# A helical minibinder for an AdoMet activation domain

The target is an AdoMet activation domain-containing protein from Bacillota: MEKIVLNPIKIAYEINEMEVFKDFHTDSKTYKTIIEIIENTGEMIKSRAILKWCNVEKVEQGCVTLMGQTFVSKLLFDKLRQTEKVFINIVTAGDELDAVKGKYPASVVDILKYAILMETRNEVKKYVSEIFGYKDIAELCPGSLPDWPVENNRILFEIINNVGEIGVTLKKDCFMTPLNTVSGILYHGDKDYINCNLCEKISCIGRKKPFNKIEYLRIFS

The starting binder has 84 residues: MDLKEVEKAIENVKEDKGPFLTESEKKELLSAFEKYKKKADENMLNEAVSQAMVAIVRVMDSDVQSPKTIKKALRKILKALKSI

The two are predicted to dock like this:
Amino acid sequence: MEKIVLNPIKIAYEINEMEVFKDFHTDSKTYKTIIEIIENTGEMIKSRAILKWCNVEKVEQGCVTLMGQTFVSKLLFDKLRQTEKVFINIVTAGDELDAVKGKYPASVVDILKYAILMETRNEVKKYVSEIFGYKDIAELCPGSLPDWPVENNRILFEIINNVGEIGVTLKKDCFMTPLNTVSGILYHGDKDYINCNLCEKISCIGRKKPFNKIEYLRIFS
Amino acid sequence: MDLKEVEKAIENVKEDKGPFLTESEKKELLSAFEKYKKKADENMLNEAVSQAMVAIVRVMDSDVQSPKTIKKALRKILKALKSI
């Protein structure tokens, strides 16, 4: 039950190496604007994370218990049934860059904040991998999947306690502020799995990988 | 800009017939996307909004982007517009 606060998380600002921007043309107006934002205001970027190392206390058909809290989810059962320890984490890129939207196009600032969130998530996974010796780190996020809805953020916040110390708050509807924030469970698992593989919303623009009907049926039927 | 205009832009990219969008069409696309973004913010679709914004920005820079990149971005925008 150890709580770990990473504040700040240092992100290397090699734009052409960032997942969001690696395929951007370096001569584009957007790419040049992002360089200018980072050069002029990069010290405002304060990526943060809070993690808690948890034992998997009980695994029963369709249920997983962490820190005395039981999650009813076939997905969590399937992914965690052979796992002794997991990390609950909350990761944010913050919202400090919103202050420069008047000087720079809001859309460019927003995609930079998204890129920073993705890189911050990768750094947290590296931290977990290096510190605890897990080879591959996968994640499960409430709200993206049919049987682990966003309301479960309330339980994650209760388990970690005092998430506000990294500037993240839970709203009454169980979404988080600032917007560029992600919550979930990190576990030793298939790094190629992501929540989109089990999401039936085929037309979702946020989809990163195709729906896997065979895996979906294995877990949920 | 409507769904048929986005589909035609995708065909132009496939045939390498630039420019893929006029400046007027880019403005119309941005306006349509701002409407989508407003609705998505009300439903807290952070990941979906972010991915759509990346696609919009790539289309705005289409003069220097590869045809493959533009086609992919336009398909994402089409999916977002269909979800409204």
């Amino acid at each position: 039950m150890e709580k770990i606060v990473l504040n700040p998380i240092k992100i290397a600002y090699e734009i052409n190496e960032m997942e969001v921007f690696k395929d951007f043309h370096t001569d584009s107006k957007t790419y040049k604007t992002i360089i200018e934002i980072i050069e002029n205001t990069g010290e405002m970027i304060k990526s943060r994370a809070i993690l808690k190392w948890c034992n998997v206390e009980k695994v029963e058909q369709g249920c997983v218990t962490l820190m005395g809290q039981t999650f009813v989810s076939k997905l969590l059962f399937d992914k965690l049934r052979q796992t002794e320890k997991v990390f609950i984490n909350i990761v944010t890129a913050g919202d400090e860059l919103d202050a420069v939207k008047g000087k720079y196009p809001a859309s460019v600032v927003d995609i930079l904040k998204y890129a920073i969130l993705m890189e911050t998530r990768n750094e947290v996974k590296k931290y977990v991998s290096e510190i605890f010796g897990y080879k591959d780190i996968a994640e499960l996020c409430p709200g993206s999947l049919p049987d682990w809805p966003v309301e479960n953020n309330r339980i994650l916040f209760e388990i970690i306690n005092n998430v506000g110390e990294i500037g993240v708050t839970l709203k009454k509807d169980c979404f988080m502020t600032p917007l560029n924030t992600v919550s979930g469970i990190l576990y030793h698992g298939d790094k190629d799995y992501i929540n989109c593989n089990l999401c039936e919303k085929i037309s979702c623009i946020g989809r990163k990988k195709p729906f896997n009907k065979i895996e979906y049926l294995r877990i949920f039927s | 800009m409507d769904l048929k205009e986005v589909e035609k832009a995708i065909e132009n990219v496939k045939e390498d017939k630039g420019p893929f969008l006029t400046e007027s069409e880019k403005k119309e696309l941005l306006s349509a996307f701002e409407k989508y973004k407003k609705k998505a913010d009300e439903n807290m679709l952070n990941e979906a909004v972010s991915q759509a914004m990346v696609a919009i920005v790539r289309v705005m820079d289409s003069d220097v982007q590869s045809p493959k990149t533009i086609k992919k971005a336009l398909r994402k925008i089409l999916k977002a517009l269909k979800s409204i």

The site combines helices and loops. The binder's third helix lays S50, Q51, V54 and V57 along a surface formed by target V20, F24, I111 and Y114. At one end, binder M44 and N46 meet target F175 and L179. At the other, binder D61 and V64 meet the target's H25–T30 stretch. All structures here are computed, so every effect on binding is a prediction rather than a measurement.

## Trial 1: R58->L

The R58->L variant's predicted affinity increases. In the third helix, arginine rests against target F24; leucine keeps that contact and adds target D23, while binder V57 also reaches F24. A compact hydrocarbon probably suits the aromatic ring better than a long, charged chain. This variant becomes the current lead.

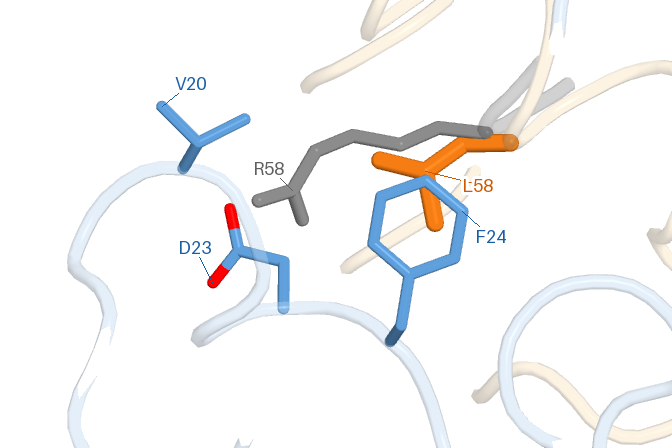
R58->L beside target V20, D23 and F24, with the old side chain gray, the new one orange and target residues blue. Only one of the repeated predictions is pictured each time, with dashes for its possible hydrogen bonds; the discussion ignores those that don't recur across predictions.

## Trial 2: N43->F + L58->I + Q65->K + K76->E

This variant is predicted to bind far less strongly than the current lead, and has no reliable pose. In the lead, N43 lies against target F175, L58 against F24, and K76 near I205, while Q65 hydrogen-bonds to the backbone of target H25. Disturbing any of these could be responsible.

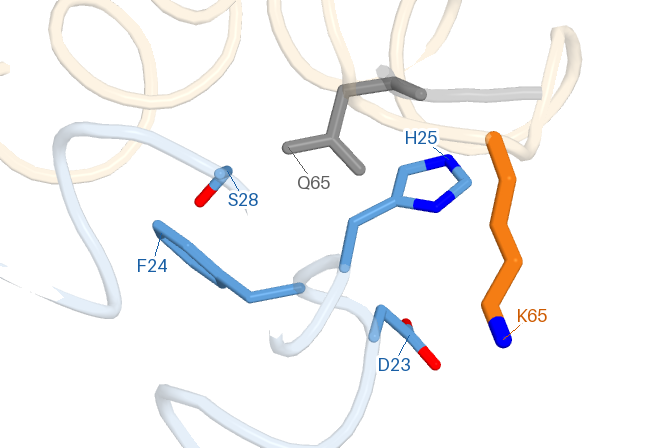
Q65->K with target D23, F24, H25 and S28.

## Trial 3: M44->K

In the model, M44->K looks like a large step backward. The loop methionine lies against target G143 and F175, whereas the lysine variant finds no convincing placement. In this setting, a charge may be a poor exchange for nonpolar contact.

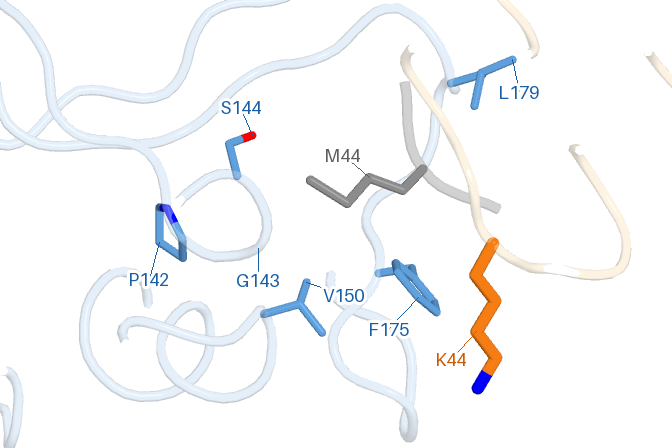
M44->K laid onto the earlier pose, with target P142, G143, S144, V150, F175 and L179.

## Trial 4: E47->Q + Q65->R

Predicted affinity falls sharply with E47->Q + Q65->R. Binder E47 loses the charge behind its salt bridge to target K208, and the glutamine bonded to target H25 is replaced. With no dependable pose, neither change can be singled out.

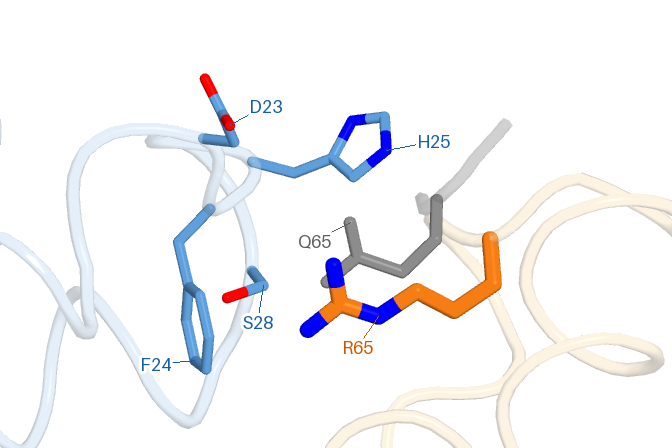
Q65->R with target D23, F24, H25 and S28.

## Trial 5: Y36->F + A80->Y

The Y36->F + A80->Y variant is expected to bind much more weakly than the current lead. Both original residues, in the second and fourth helices, only graze target I205. Such marginal contacts do not explain why the pose becomes uncertain.

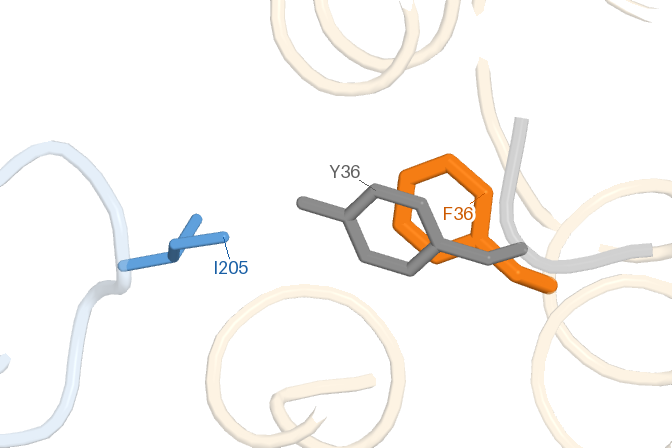
Y36->F laid onto the earlier pose, with target I205.

## Trial 6: L58->G + V64->H + T69->R + A80->I

This combination looks like a major setback for predicted binding, with no trustworthy pose. Glycine removes the side chain covering target F24 and tends to destabilize helices. Histidine replaces the small valine beside target H25 and S28. Binder T69 and A80 have little target contact to lose.

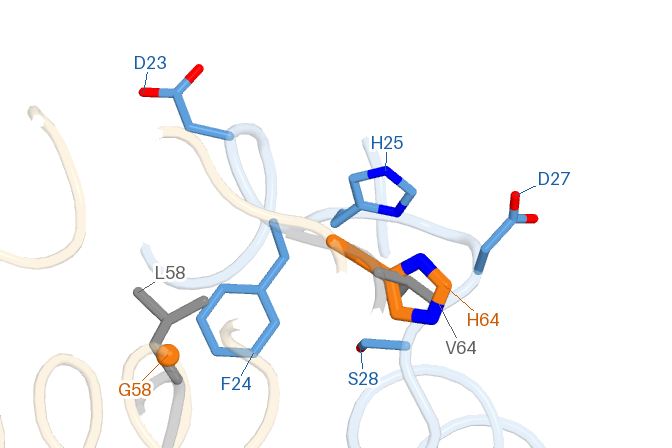
V64->H + L58->G with target D23, F24, H25, D27 and S28.

## Trial 7: L58->W + D61->T

Computed affinity drops steeply for L58->W + D61->T, and the binder's placement is unresolved. D61 hydrogen-bonds to target S28 and T30 and to the backbone of K29 and T30. Shorter, uncharged threonine is unlikely to reproduce that network, though tryptophan's bulk beside target F24 may also contribute.

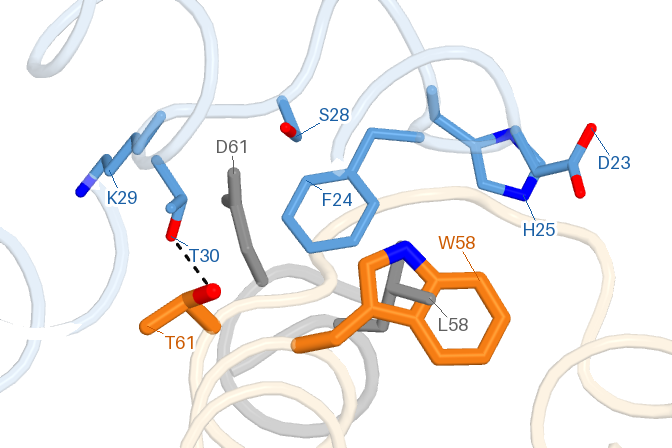
D61->T + L58->W with target D23, F24, H25, S28, K29 and T30.

## Trial 8: S50->T + L58->Q

The S50->T + L58->Q variant is predicted to bind far more weakly than the current lead. Threonine adds a branch where serine sits against target Y114, and glutamine brings a polar amide to target F24. Either might spoil the fit; no credible pose distinguishes them.

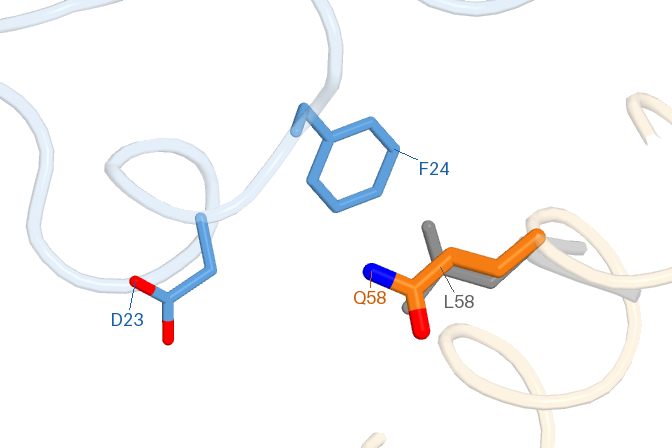
L58->Q with target D23 and F24.

## Trial 9: L45->I + A48->Y + L58->Y + K79->V

The prediction for this variant is a large step backward, without a settled pose. Binder L45 only brushes the region around target L179, as A48 and K79 do around I205. L58 makes the substantial contact, with target D23 and F24. The larger tyrosines could crowd the interface.

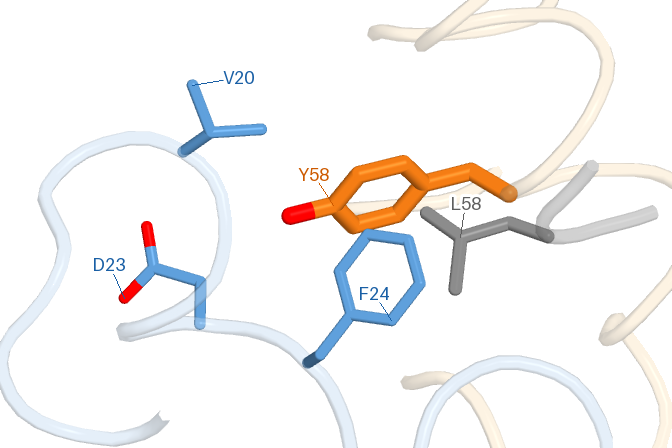
L58->Y with target V20, D23 and F24.

## Trial 10: A52->G + L58->N

Predicted affinity decreases greatly with A52->G + L58->N, leaving no reliable pose. A52 scarcely reaches target I205, but both substitutions put poorer helix formers into the main binding helix. Asparagine also offers target F24 less nonpolar surface.

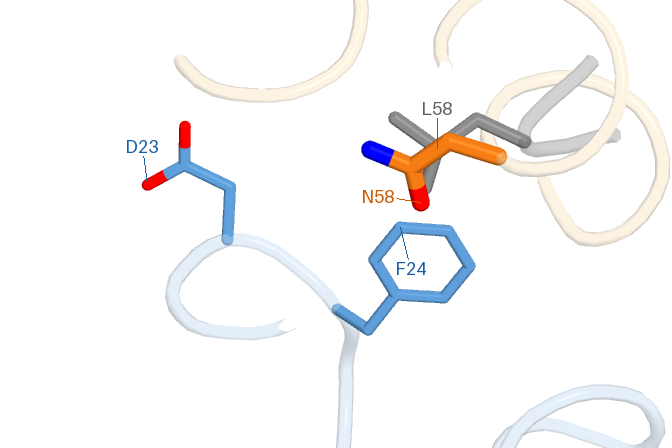
L58->N with target D23 and F24.

## Trial 11: L45->N + E47->Q

The L45->N + E47->Q variant is predicted to bind more strongly than the current lead. Q47 gives up the salt bridge to target K208 and settles against target Y114. Binder Q51 gains contact with Y114 and a hydrogen bond to the target's G206 backbone. N45 remains peripheral, now near target S144. Both substitutions carry forward, showing that the lost salt bridge alone cannot explain trial 4.

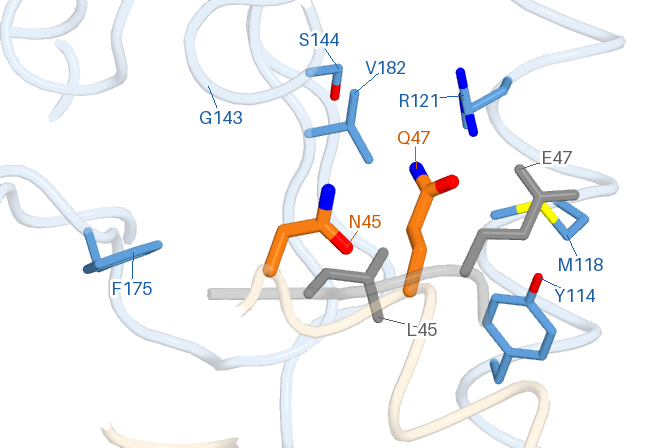
E47->Q + L45->N with target Y114, M118, R121, G143, S144, F175 and V182.

## Trial 12: N46->L + V54->I + L58->F + S83->D

This variant looks much worse in the model and lacks a dependable pose. V54 nestles among target V20, F24 and I111, with L58 alongside, so enlarging both may overfill the patch. Binder N46, against target L179, also loses its hydrogen-bonding amide. S83 is peripheral.

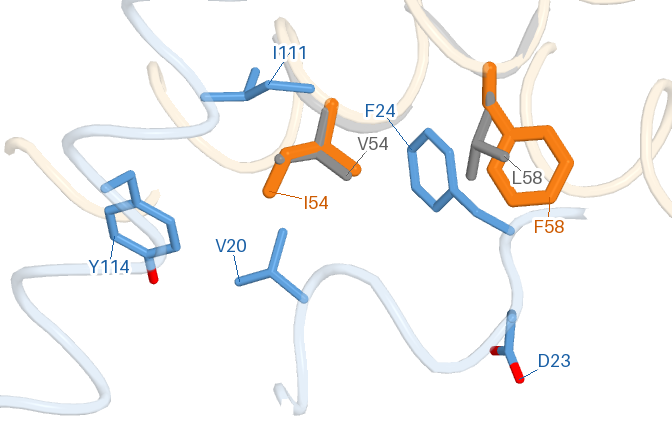
V54->I + L58->F with target V20, D23, F24, I111 and Y114.

## Trial 13: M44->K + Q51->L

Predicted affinity increases with M44->K + Q51->L. L51 keeps the packing against target Y114 but gives up glutamine's hydrogen bonds. K44 lies against target F175, which methionine only grazes in the current lead. The pose shifts: target D23 loses binder L58 and K72 but gains Q65 and A73.

The pair carries forward. Since M44->K alone fares badly in trial 3, its effect apparently depends on the changes at binder positions 45, 47 or 51.

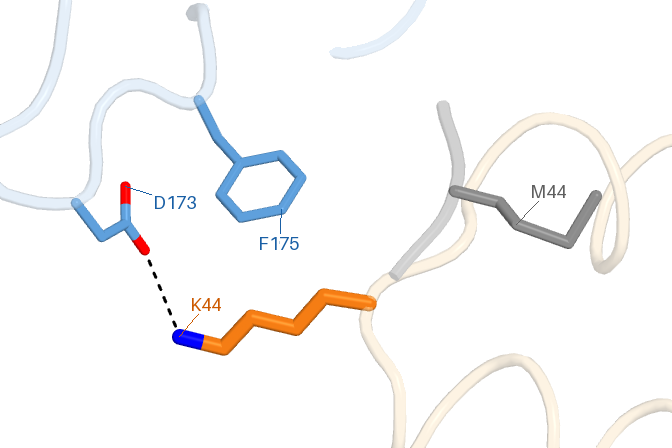
M44->K with target D173 and F175, the old binder laid onto the new pose.

## Trial 14: Q65->E

The Q65->E variant is expected to bind far less strongly than the current lead, and no convincing pose emerges. Glutamine hydrogen-bonds to the backbone of target D23 and H25. Glutamate is similar in size, but its side chain cannot donate such bonds and may be repelled by D23.

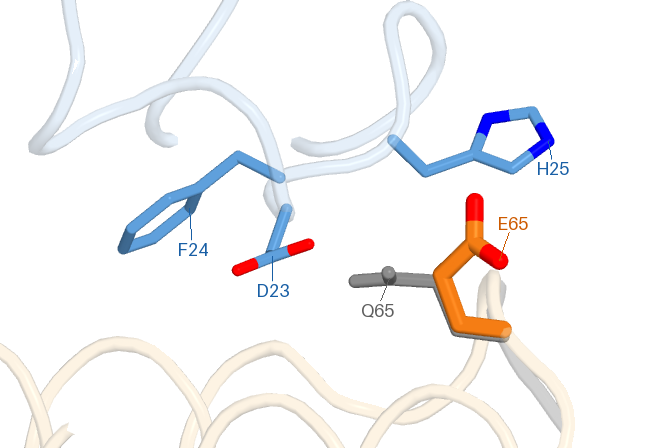
Q65->E laid onto the earlier pose, with target D23, F24 and H25.

## Trial 15: F20->Y + D41->M + M53->Q + Q65->R

This combination looks like an improvement in predicted binding. R65 keeps the backbone hydrogen bond to target D23 and the packing against H25. Q53 retains target I111 but loses S107, M41 grazes target F175, and binder Y20 has no lasting target contact. As the pose shifts, binder K44 reaches target D173, and N46 engages target F175 and the M176 backbone. The substitutions carry forward together, with none individually credited.

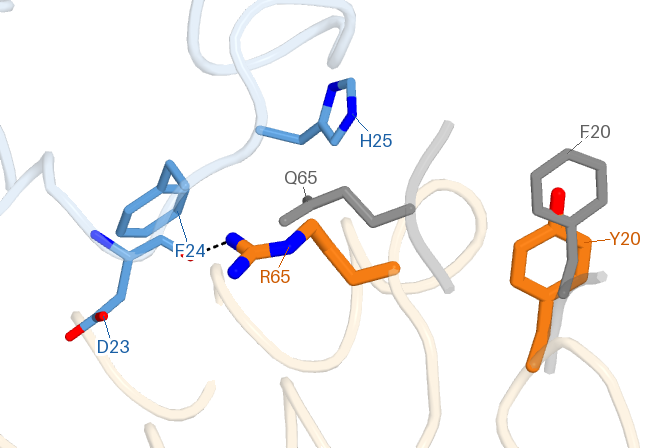
Q65->R + F20->Y with target D23, F24 and H25.

## Trial 16: Q47->N + L58->I + D61->T + R65->T

This variant's predicted affinity decreases sharply, and it docks differently. N47 loses glutamine's hydrogen bond to target R121 and contact with V182. I58 and T65 leave target F24 and H25 for I205. T61 touches target T30, S107, V108 and I111 but lacks aspartate's hydrogen bonds. Losing polar anchors along the site plausibly lets the binder move.

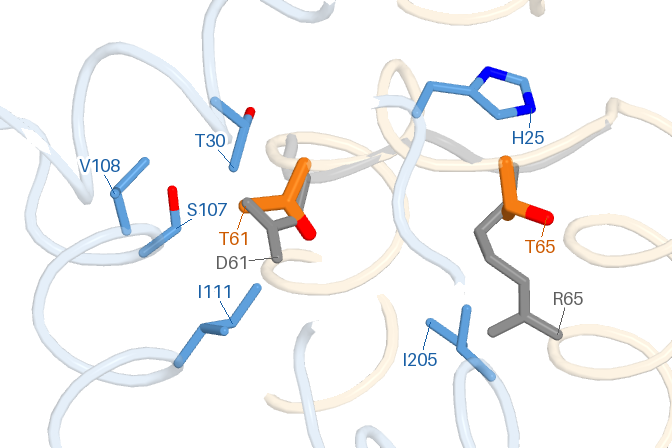
D61->T + R65->T with target H25, T30, S107, V108, I111 and I205, the old binder laid onto the new pose.

## Trial 17: L58->W + I84->A

The L58->W + I84->A variant is predicted to bind less strongly than the current lead. Tryptophan still meets target F24, but binder V54 loses that contact, perhaps displaced by the larger ring. New backbone hydrogen bonds from binder S83 and A84 to target S144, and a salt bridge from binder K76 to target E19, apparently do not compensate.

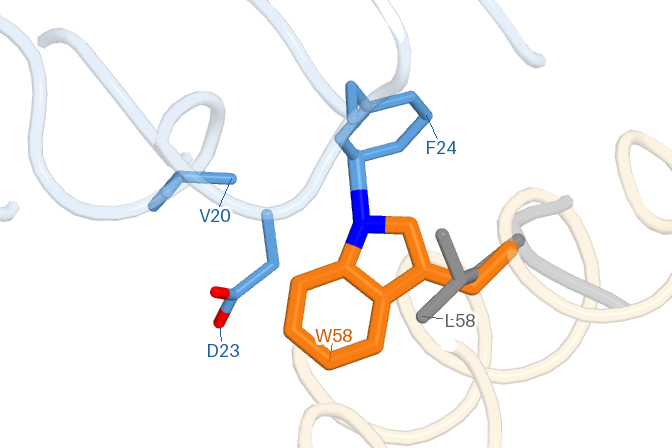
L58->W with target V20, D23 and F24, the old binder laid onto the new pose.

## The resulting design

The best design comes from trial 15 and carries F20->Y + D41->M + M44->K + L45->N + E47->Q + Q51->L + M53->Q + R58->L + Q65->R. Its interface is modeled with confidence, and its predicted binding far exceeds that of the start.

Its sequence is: MDLKEVEKAIENVKEDKGPYLTESEKKELLSAFEKYKKKAMENKNNQAVSLAQVAIVLVMDSDVRSPKTIKKALRKILKALKSI

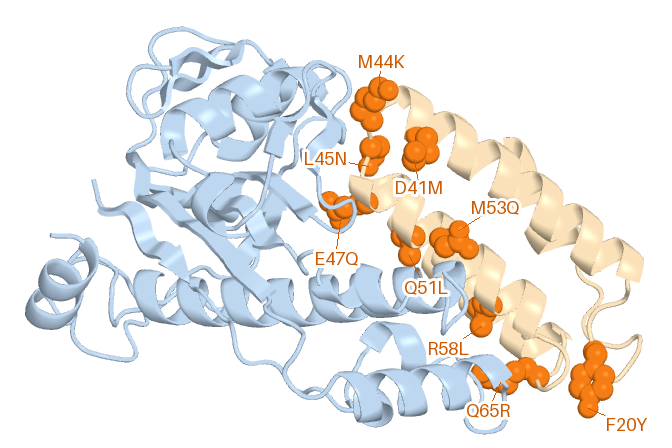
The whole final complex, with the target pale blue, the binder pale orange and side chains that differ from the start as orange spheres.

## What this target wants

The predictions favor a helix presenting modest nonpolar side chains, L51, V54, V57 and L58, to target V20, F24, I111 and Y114, with small S50 also against Y114. Leucine at binder position 58 is the only gain traced to a single substitution. Every replacement for it fares worse, though always alongside other changes.

Polar anchors flank this core. At one end, the models favor binder D61 hydrogen-bonding to target S28 and T30, and a donor such as glutamine or arginine at binder position 65 for the target's D23 backbone. Binder K76 adds a salt bridge to D23. At the other end, binder K44 pairs with target D173 while lying against F175, N46 bonds to the target's M176 and L179 backbone, and Q47 reaches target R121.

The predictions argue against glutamate at binder position 65 and, less directly, against threonine at 61, bulky rings at 58 and glycine in the binding helix. Context matters throughout: K44, Q47 and R65 each appear in a poorly scoring variant as well as in the best predicted design.